Designing a minibinder for a Corynebacterium cupin

An arginine stands out from one strand of the target, a cupin from Corynebacterium, at a site it shares with small and nonpolar side chains. A helical minibinder of 93 residues lays its first helix across this surface. All structures and effects on binding described here are computed, and none is measured.

Target sequence: MDNLDTKARDLLAKAINSAHGRAAKIIINEGHLRQTAIALAKGTETSEHNAPKCESVLVLMGEIAIGDAIVGEGEFFVPDADRRTVTANEHSVYLLTTVV

Starting binder: QAELERRRAENDIQLLAMVFEIDFYRYAYNAAAAETGKQDPAALRSLSRSTVRRIKRAASREILPYALPRNRERLRREMFRIYRDFLREYIGN

The two are predicted to dock like this:
């Protein structure tokens, strides 16, 4: 049994300690289910070019903006259809769930 | 269900390319900081082509096994595009 809180804190540390401000880790890769943790230092955003469509976004730490939506710790967002960049309003970690 | 499979393949490739890009840039910034003591994007220009290639290989090795077999060739092309764009922006080819 892995501790998601510990993994999130470790990933955020990698993002904060890098000038790039981003870190990612695939947590679950089972059959058609993939869950990927993304950490963003405050003020950083994901790449527009490779913004994937996902089934859901769950914020583990911090607060992010996805389009017009503001999603905070413990909240989740179900994207409608568009691929969107994510901007970190605070040091943040979120979990993307995708079907592959 | 060919349409659904195509969309899922595209999503798989785009997600993994994003993870590769994040790791690639993080490794590049870490290497540049080690060489120059600086954290800004200009420091990336200090990297040698051989160092950038080593970083690309490391990030590729980490990410490529996650791809479904049928998506690996397309993912390699996306990863190469990201690497090539980095070379043009910071290294000059």
């Amino acid at each position: 049994m892995d501790n998601l809180d510990t993994k999130a804190r470790d990933l955020l540390a990698k993002a904060i300690n890098s000038a790039h401000g981003r870190a990612a880790k695939i947590i679950i890769n089972e059959g058609h289910l993939r869950q990927t943790a993304i950490a963003l230092a405050k003020g950083t955003e994901t790449s527009e070019h490779n913004a994937p469509k996902c089934e859901s976004v769950l914020v583990l730490m911090g607060e992010i903006a996805i389009g017009d939506a503001i999603v905070g710790e413990g909240e989740f967002f179900v994207p409608d259809a568009d691929r969107r960049t994510v901007t970190a309003n605070e040091h943040s970690v979120y979990l993307l769930t995708t079907v592959v | 269900q060919a349409e659904l499979e195509r969309r899922r393949a595209e999503n798989d490739i785009q997600l993994l390319a994003m993870v590769f890009e994040i790791d690639f840039y993080r490794y590049a910034y870490n290497a540049a900081a080690a060489e120059t003591g600086k954290q800004d994007p200009a420091a990336l220009r200090s990297l040698s082509r051989s160092t950038v290639r080593r970083i690309k290989r490391a990030a590729s090795r980490e990410i490529l096994p996650y791809a479904l077999p049928r998506n690996r060739e397309r993912l390699r092309r996306e990863m190469f595009r990201i690497y090539r764009d980095f070379l043009r922006e910071y290294i000059g080819n």

Each round edits the working design, meaning the best binder so far.

Problem: Does A17R/Y66A/E78A improve predicted binding over the starting binder? Binder Ala17 and Glu78 only graze target Asn50, while Tyr66, on the third helix, rests against target Ile26 and Asn29 and hydrogen bonds through its backbone to target Arg34.

Solution: No, predicted binding declines sharply, and the edits are dropped. The variant has no reliable placement on the target. Losing the tyrosine ring may matter, but the edits cannot be judged separately.

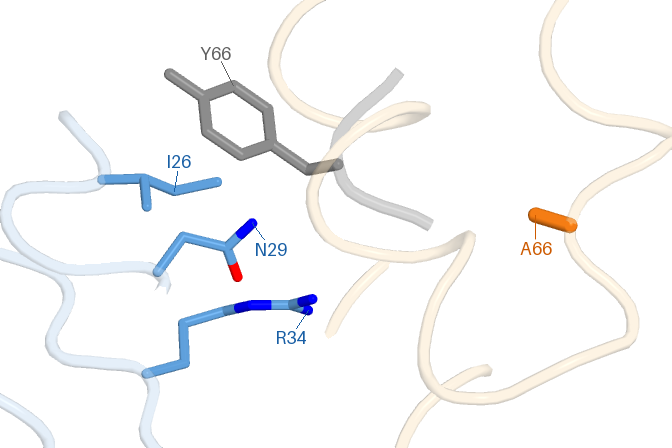
Y66A, laid onto the earlier pose, with the old side chain in gray, the new in orange and target Ile26, Asn29 and Arg34 in blue. Dashes in these pictures mark polar contacts in a single prediction; the text follows the consensus of the predictions, so the two can differ.

Problem: Is V19I a predicted upgrade? Binder Val19, on the first helix, sits against target Ala24.

Solution: No, it is a sideways move, and valine stays. Isoleucine keeps that contact and reaches target Ile26 and Thr36, yet the added packing brings no evident benefit.

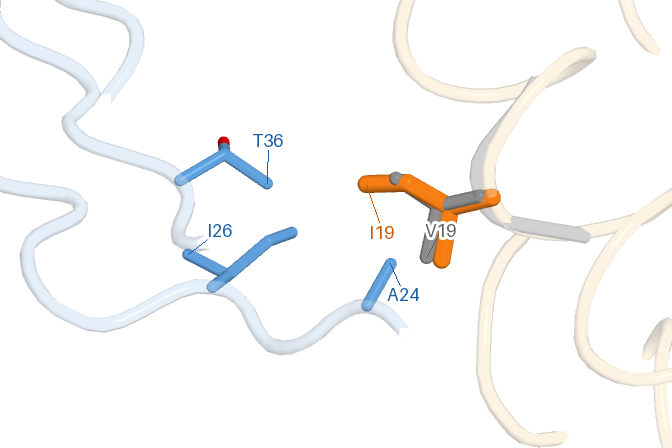
V19I beside target Ala24, Ile26 and Thr36.

Problem: Does N11W/V19S/Y66F hurt or help modelled binding? Binder Asn11 touches target Lys53, Val19 meets target Ala24, and Tyr66 covers target Ile26 and Asn29.

Solution: It hurts badly and is discarded. No dependable pose emerges. Tryptophan may crowd the interface, or serine may suit a nonpolar contact poorly, but neither is tested alone.

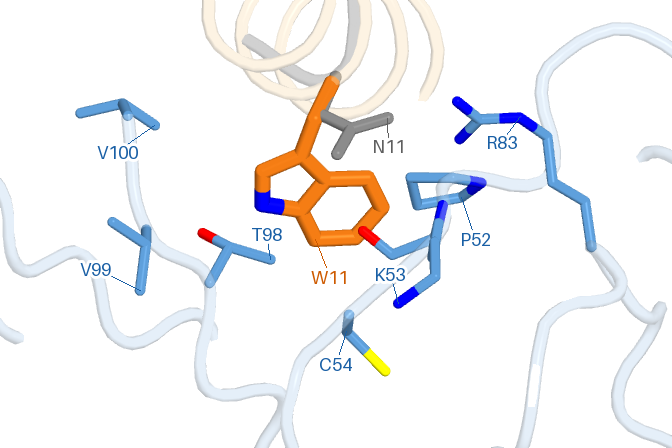
N11W, laid onto the earlier pose, near target Pro52, Lys53, Thr98 and Val99.

Problem: With L15H/I22S, do we lose predicted affinity? On the first helix, binder Leu15 nestles among target Arg34, Thr36 and Pro52, and Ile22 lies along target Arg22, Ala23 and Ala24.

Solution: Yes, predicted affinity falls steeply, so the starting binder stands. Histidine touches target Pro52 and Thr98, and serine hydrogen bonds to the backbone of target Ala24. These polar replacements probably fail to repay the lost hydrophobic packing.

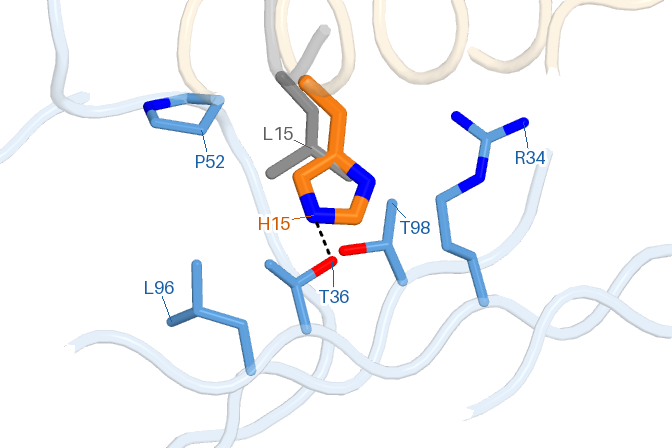
L15H among target Arg34, Thr36, Pro52 and Thr98.

Problem: Is D12E bad news for predicted binding? Binder Asp12, on the first helix, forms a salt bridge with target Arg34 and touches target Val100.

Solution: No, it is good news, and D12E enters the working design. Glutamate keeps both contacts. Elsewhere, binder Asn11 gains a hydrogen bond to the backbone of target Val99, while binder Leu16 and Tyr66 lose contacts with target Arg34. The longer side chain may let the salt bridge form more comfortably.

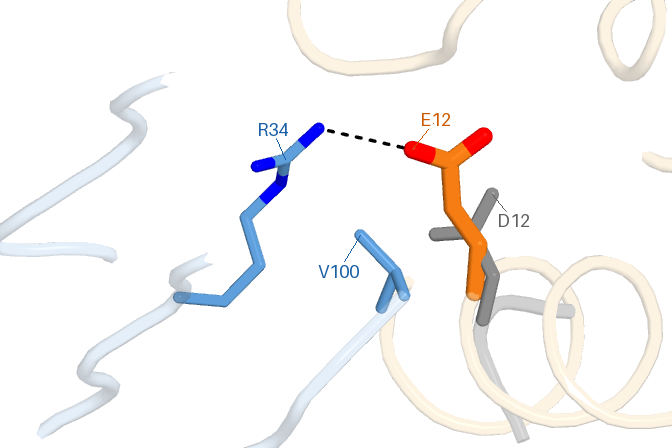
D12E beside target Arg34 and Val100.

Problem: How does E12Q/I22T/Y29F change computed affinity? Binder Glu12 pairs with target Arg34, Ile22 covers target Arg22 through Ala24, and Tyr29, further along the helix, leans on target Ala19 and His20.

Solution: It probably lowers it, and the edits are set aside. The binder shifts, leaving glutamine without the salt bridge and phenylalanine only brushing target Asn17. Threonine touches target Ala23 and hydrogen bonds to the backbone of target Ala24. Lost charge pairing and reduced packing could both contribute.

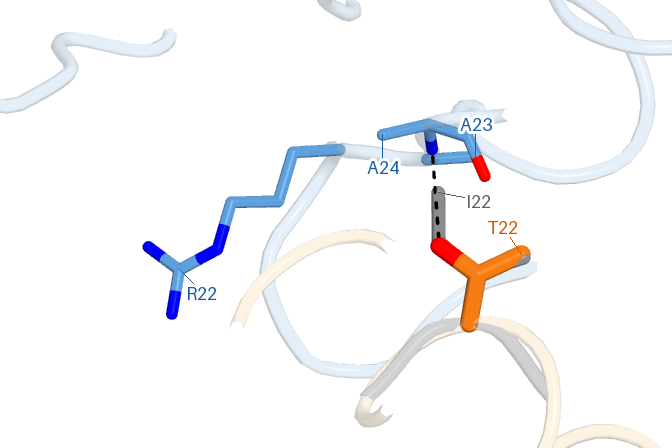
I22T, with the old binder laid onto the new pose, beside target Arg22, Ala23 and Ala24.

Problem: Does Y25M/R26D improve predicted binding over the working design? On the first helix, binder Tyr25 touches target His20, and Arg26 lies against target Lys14, Ser18 and Ala23.

Solution: Yes, predicted binding improves, and both edits are kept. Methionine still meets target His20, while aspartate makes only glancing contacts. Removing a positive charge beside target Lys14 plausibly relieves repulsion, although methionine may share the credit.

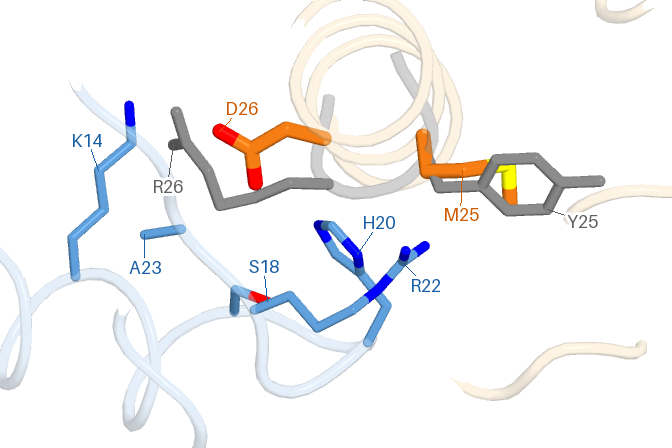
Y25M/R26D near target Lys14, Ser18, His20 and Ala23.

Problem: Is Q39K an upgrade for modelled binding? Binder Gln39 sits in a loop and skims target Asn17 and Ala19.

Solution: No, it is a sideways move and is not adopted. Lysine skims the same residues, probably too lightly for its charge to matter.

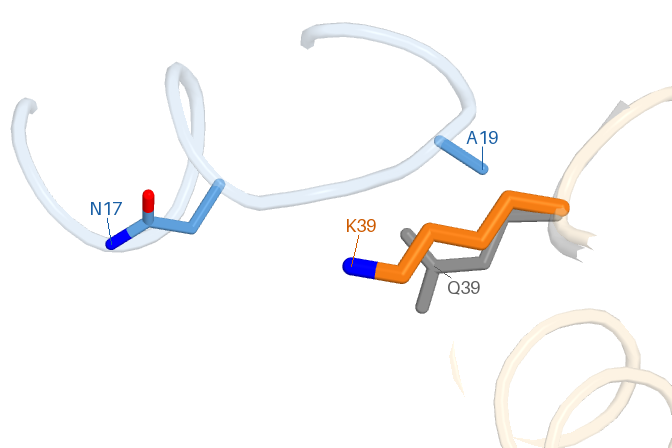
Q39K near target Asn17 and Ala19.

Problem: Does D40T/A59V/F80E hurt or help predicted binding? Binder Asp40 is in a loop, Ala59 in the third helix and Phe80 in the fourth, all without lasting target contact.

Solution: Neither, so the working design stays. The replacements also remain off the interface, which likely explains the indifference.

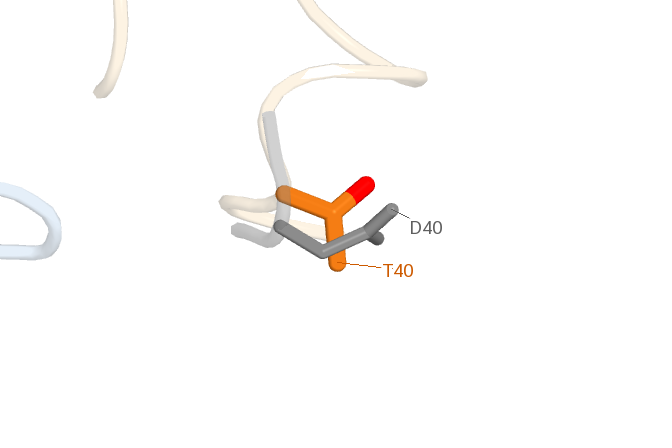
D40T, with no target residue close enough to draw.

Problem: With E35L, do we lose predicted affinity? Binder Glu35, late in the first helix, has no regular partner on the target.

Solution: No, predicted affinity holds about level, and the edit is not retained. Leucine finds no partner either, so its hydrophobic surface presumably goes unused.

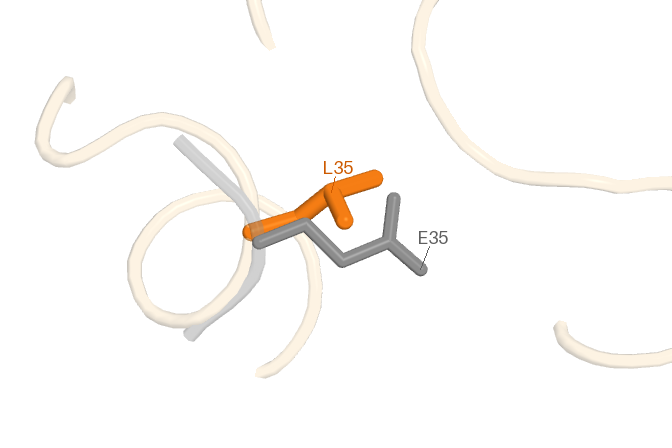
E35L, with no target residue near enough to show.

Problem: Is D26L bad news for computed binding? Binder Asp26 lightly touches target Lys14, Ser18 and His20.

Solution: Yes, it is bad news, and aspartate stays. Leucine merely grazes those residues and target Arg22. Binder Glu21 trades its salt bridge with target Arg22 for a hydrogen bond to target Asn50, and binder Gln14 loses its hydrogen bond to the backbone of target Lys53. This polar patch seems ill suited to a greasy side chain.

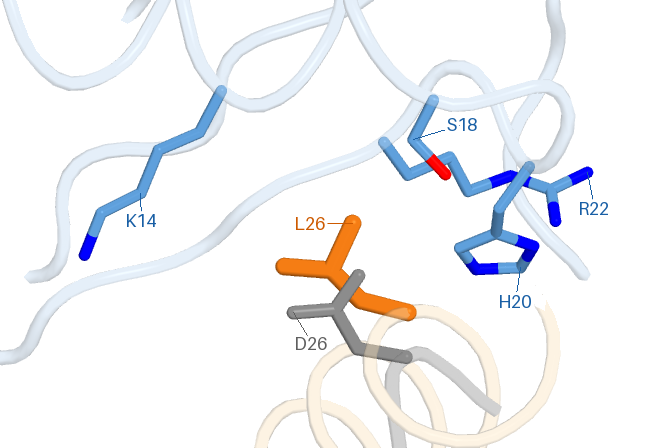
D26L near target Lys14, Ser18, His20 and Arg22.

Problem: How does M18L/I22A/Y29I change expected affinity? Binder Met18, midway along the first helix, lies against target Ile38 and Pro52. Ile22 covers target Arg22 through Ala24, and Tyr29 meets target Ala19 and His20.

Solution: It probably lowers it greatly, and the edits are rejected. Leucine misses target Pro52, alanine misses target Arg22, and isoleucine holds no steady contact. Each replacement has less reach, which suggests a combined loss of packing.

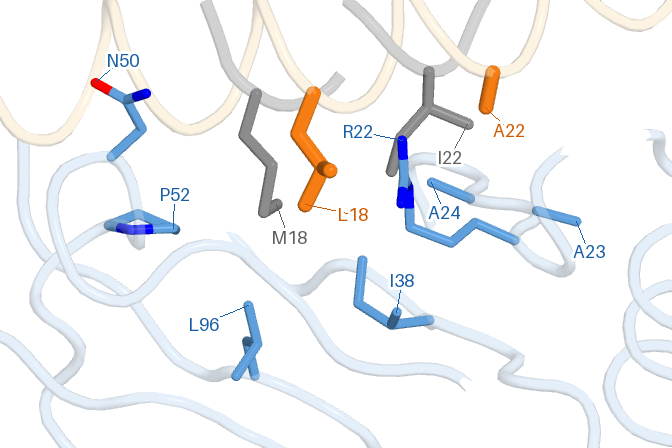
M18L/I22A near target Arg22, Ala23, Ala24, Ile38 and Pro52.

Problem: Does L15N/M18Y/Q39L improve predicted binding? Binder Leu15 contacts target Arg34, Thr36 and Pro52, Met18 spans target Ile38 and Pro52, and Gln39 skims target Asn17 and Ala19.

Solution: No, predicted binding declines, and nothing is carried forward. Asparagine makes only faint contacts, tyrosine meets target Ile38, Thr46 and Asn50, and the new leucine settles on target Ala19. These additions apparently cannot offset the packing lost around target Pro52 and Arg34.

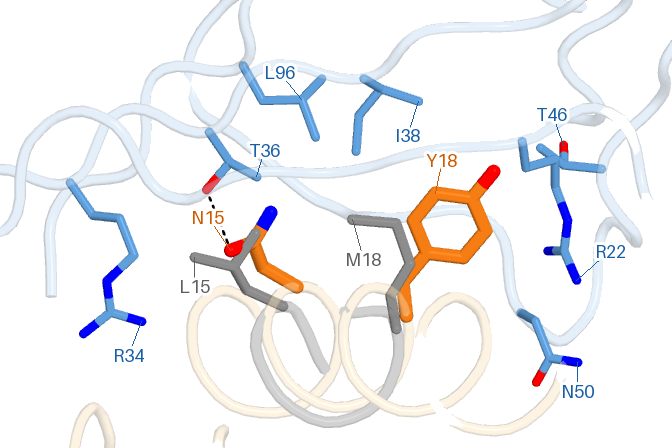
L15N/M18Y near target Arg34, Thr36, Ile38, Thr46 and Asn50.

Problem: Is M18F/Y66Q a predicted upgrade? Binder Met18 touches target Ile38 and Pro52, and Tyr66 rests on target Ile26 and Asn29.

Solution: No, it is a large downgrade and is dropped. Phenylalanine keeps methionine's partners and adds target Asn50 and Ala51, but glutamine loses hold of the target. The missing tyrosine is a plausible cause, though the rigid new ring could also disturb the fit, since binder Glu21 loses its salt bridge.

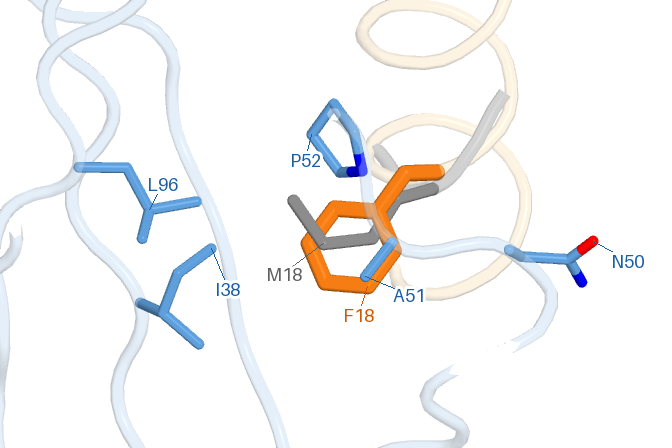
M18F among target Ile38, Asn50, Ala51 and Pro52.

Problem: Does N11A/F20Y/D26T hurt or help modelled binding? On the first helix, binder Asn11 hydrogen bonds to the backbone of target Val99, Phe20 has no stable target contact, and Asp26 grazes target Lys14, Ser18 and His20.

Solution: It helps, and all three edits join the working design. Alanine gives up the backbone bond, tyrosine stays clear of the target, and threonine hydrogen bonds to target His20. That new bond could explain the gain, but no edit is isolated.

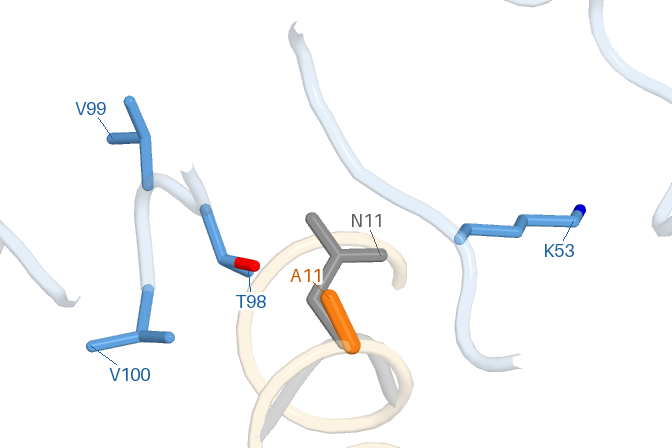
N11A near target Lys53, Thr98, Val99 and Val100.

Problem: With E12K, do we lose predicted affinity? Binder Glu12 forms its salt bridge with target Arg34 and touches target Val100.

Solution: Yes, predicted affinity falls sharply, so glutamate stays. Lysine still touches target Val100, but the salt bridge disappears, and binder Arg8 leaves target Val99 and Val100. Reversing the charge probably turns attraction to target Arg34 into repulsion.

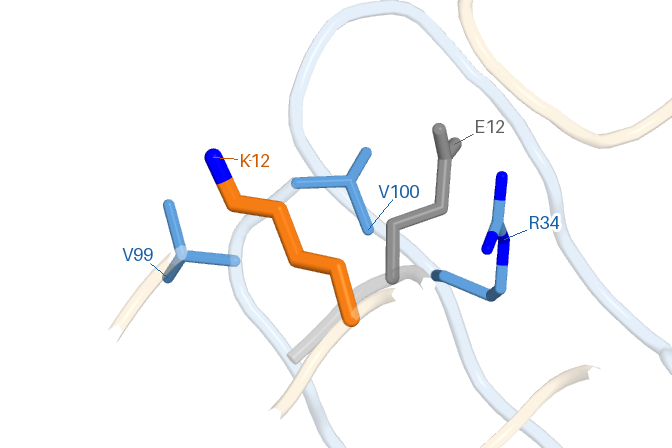
E12K beside target Arg34, Val99 and Val100.

Problem: Is Q39R bad news for computed binding? Binder Gln39, in its loop, just reaches target Asn17 and Ala19.

Solution: No, it is neither good nor bad, and glutamine remains. Arginine makes the same slight contacts, suggesting again that this position is peripheral.

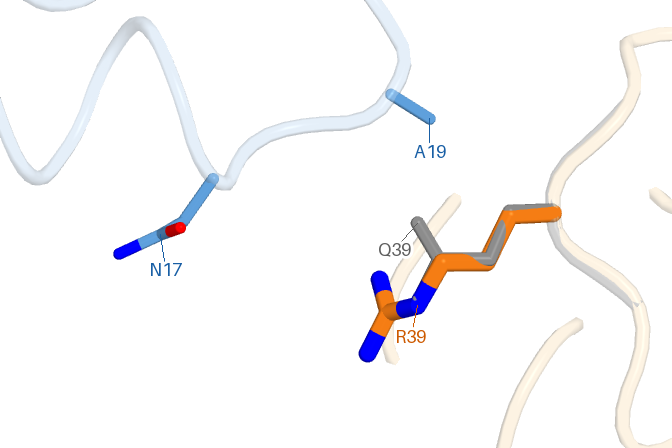
Q39R near target Asn17 and Ala19.

The best design overall carries N11A/D12E/F20Y/Y25M/R26T relative to the start. It is predicted to bind far better, with a confidently modelled interface.

Final binder: QAELERRRAEAEIQLLAMVYEIDFMTYAYNAAAAETGKQDPAALRSLSRSTVRRIKRAASREILPYALPRNRERLRREMFRIYRDFLREYIGN

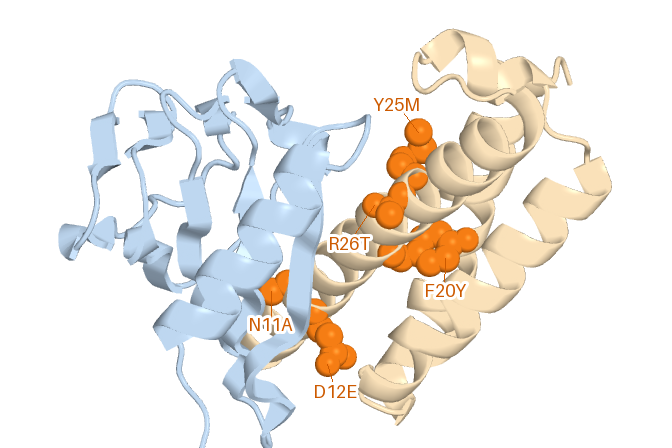
The whole final complex, with the target in pale blue, the binder in pale orange and side chains that differ from the start as orange spheres.

What does this target want from a binder? The predictions favor an acidic side chain at binder position 12 facing target Arg34, with glutamate ahead of aspartate. At binder position 26, near target Lys14 and His20, they favor a small polar residue such as threonine or aspartate.

They also favor keeping the binder's hydrophobic stripe of Leu15, Met18, Val19 (or isoleucine) and Ile22, flanked by Tyr29 and Tyr66, though most of that evidence comes from combined edits. In the final model, binder Glu21 pairs with target Arg22, Gln14 hydrogen bonds to the backbone of target Lys53, and Met25 rests on target His20.

The predictions argue against lysine at binder position 12, leucine at 26, shorter or polar residues in the stripe, and removal of the flanking tyrosines. Edits at binder positions 35, 39, 40, 59 and 80, on the rim or away from the target, leave predicted binding about where it is.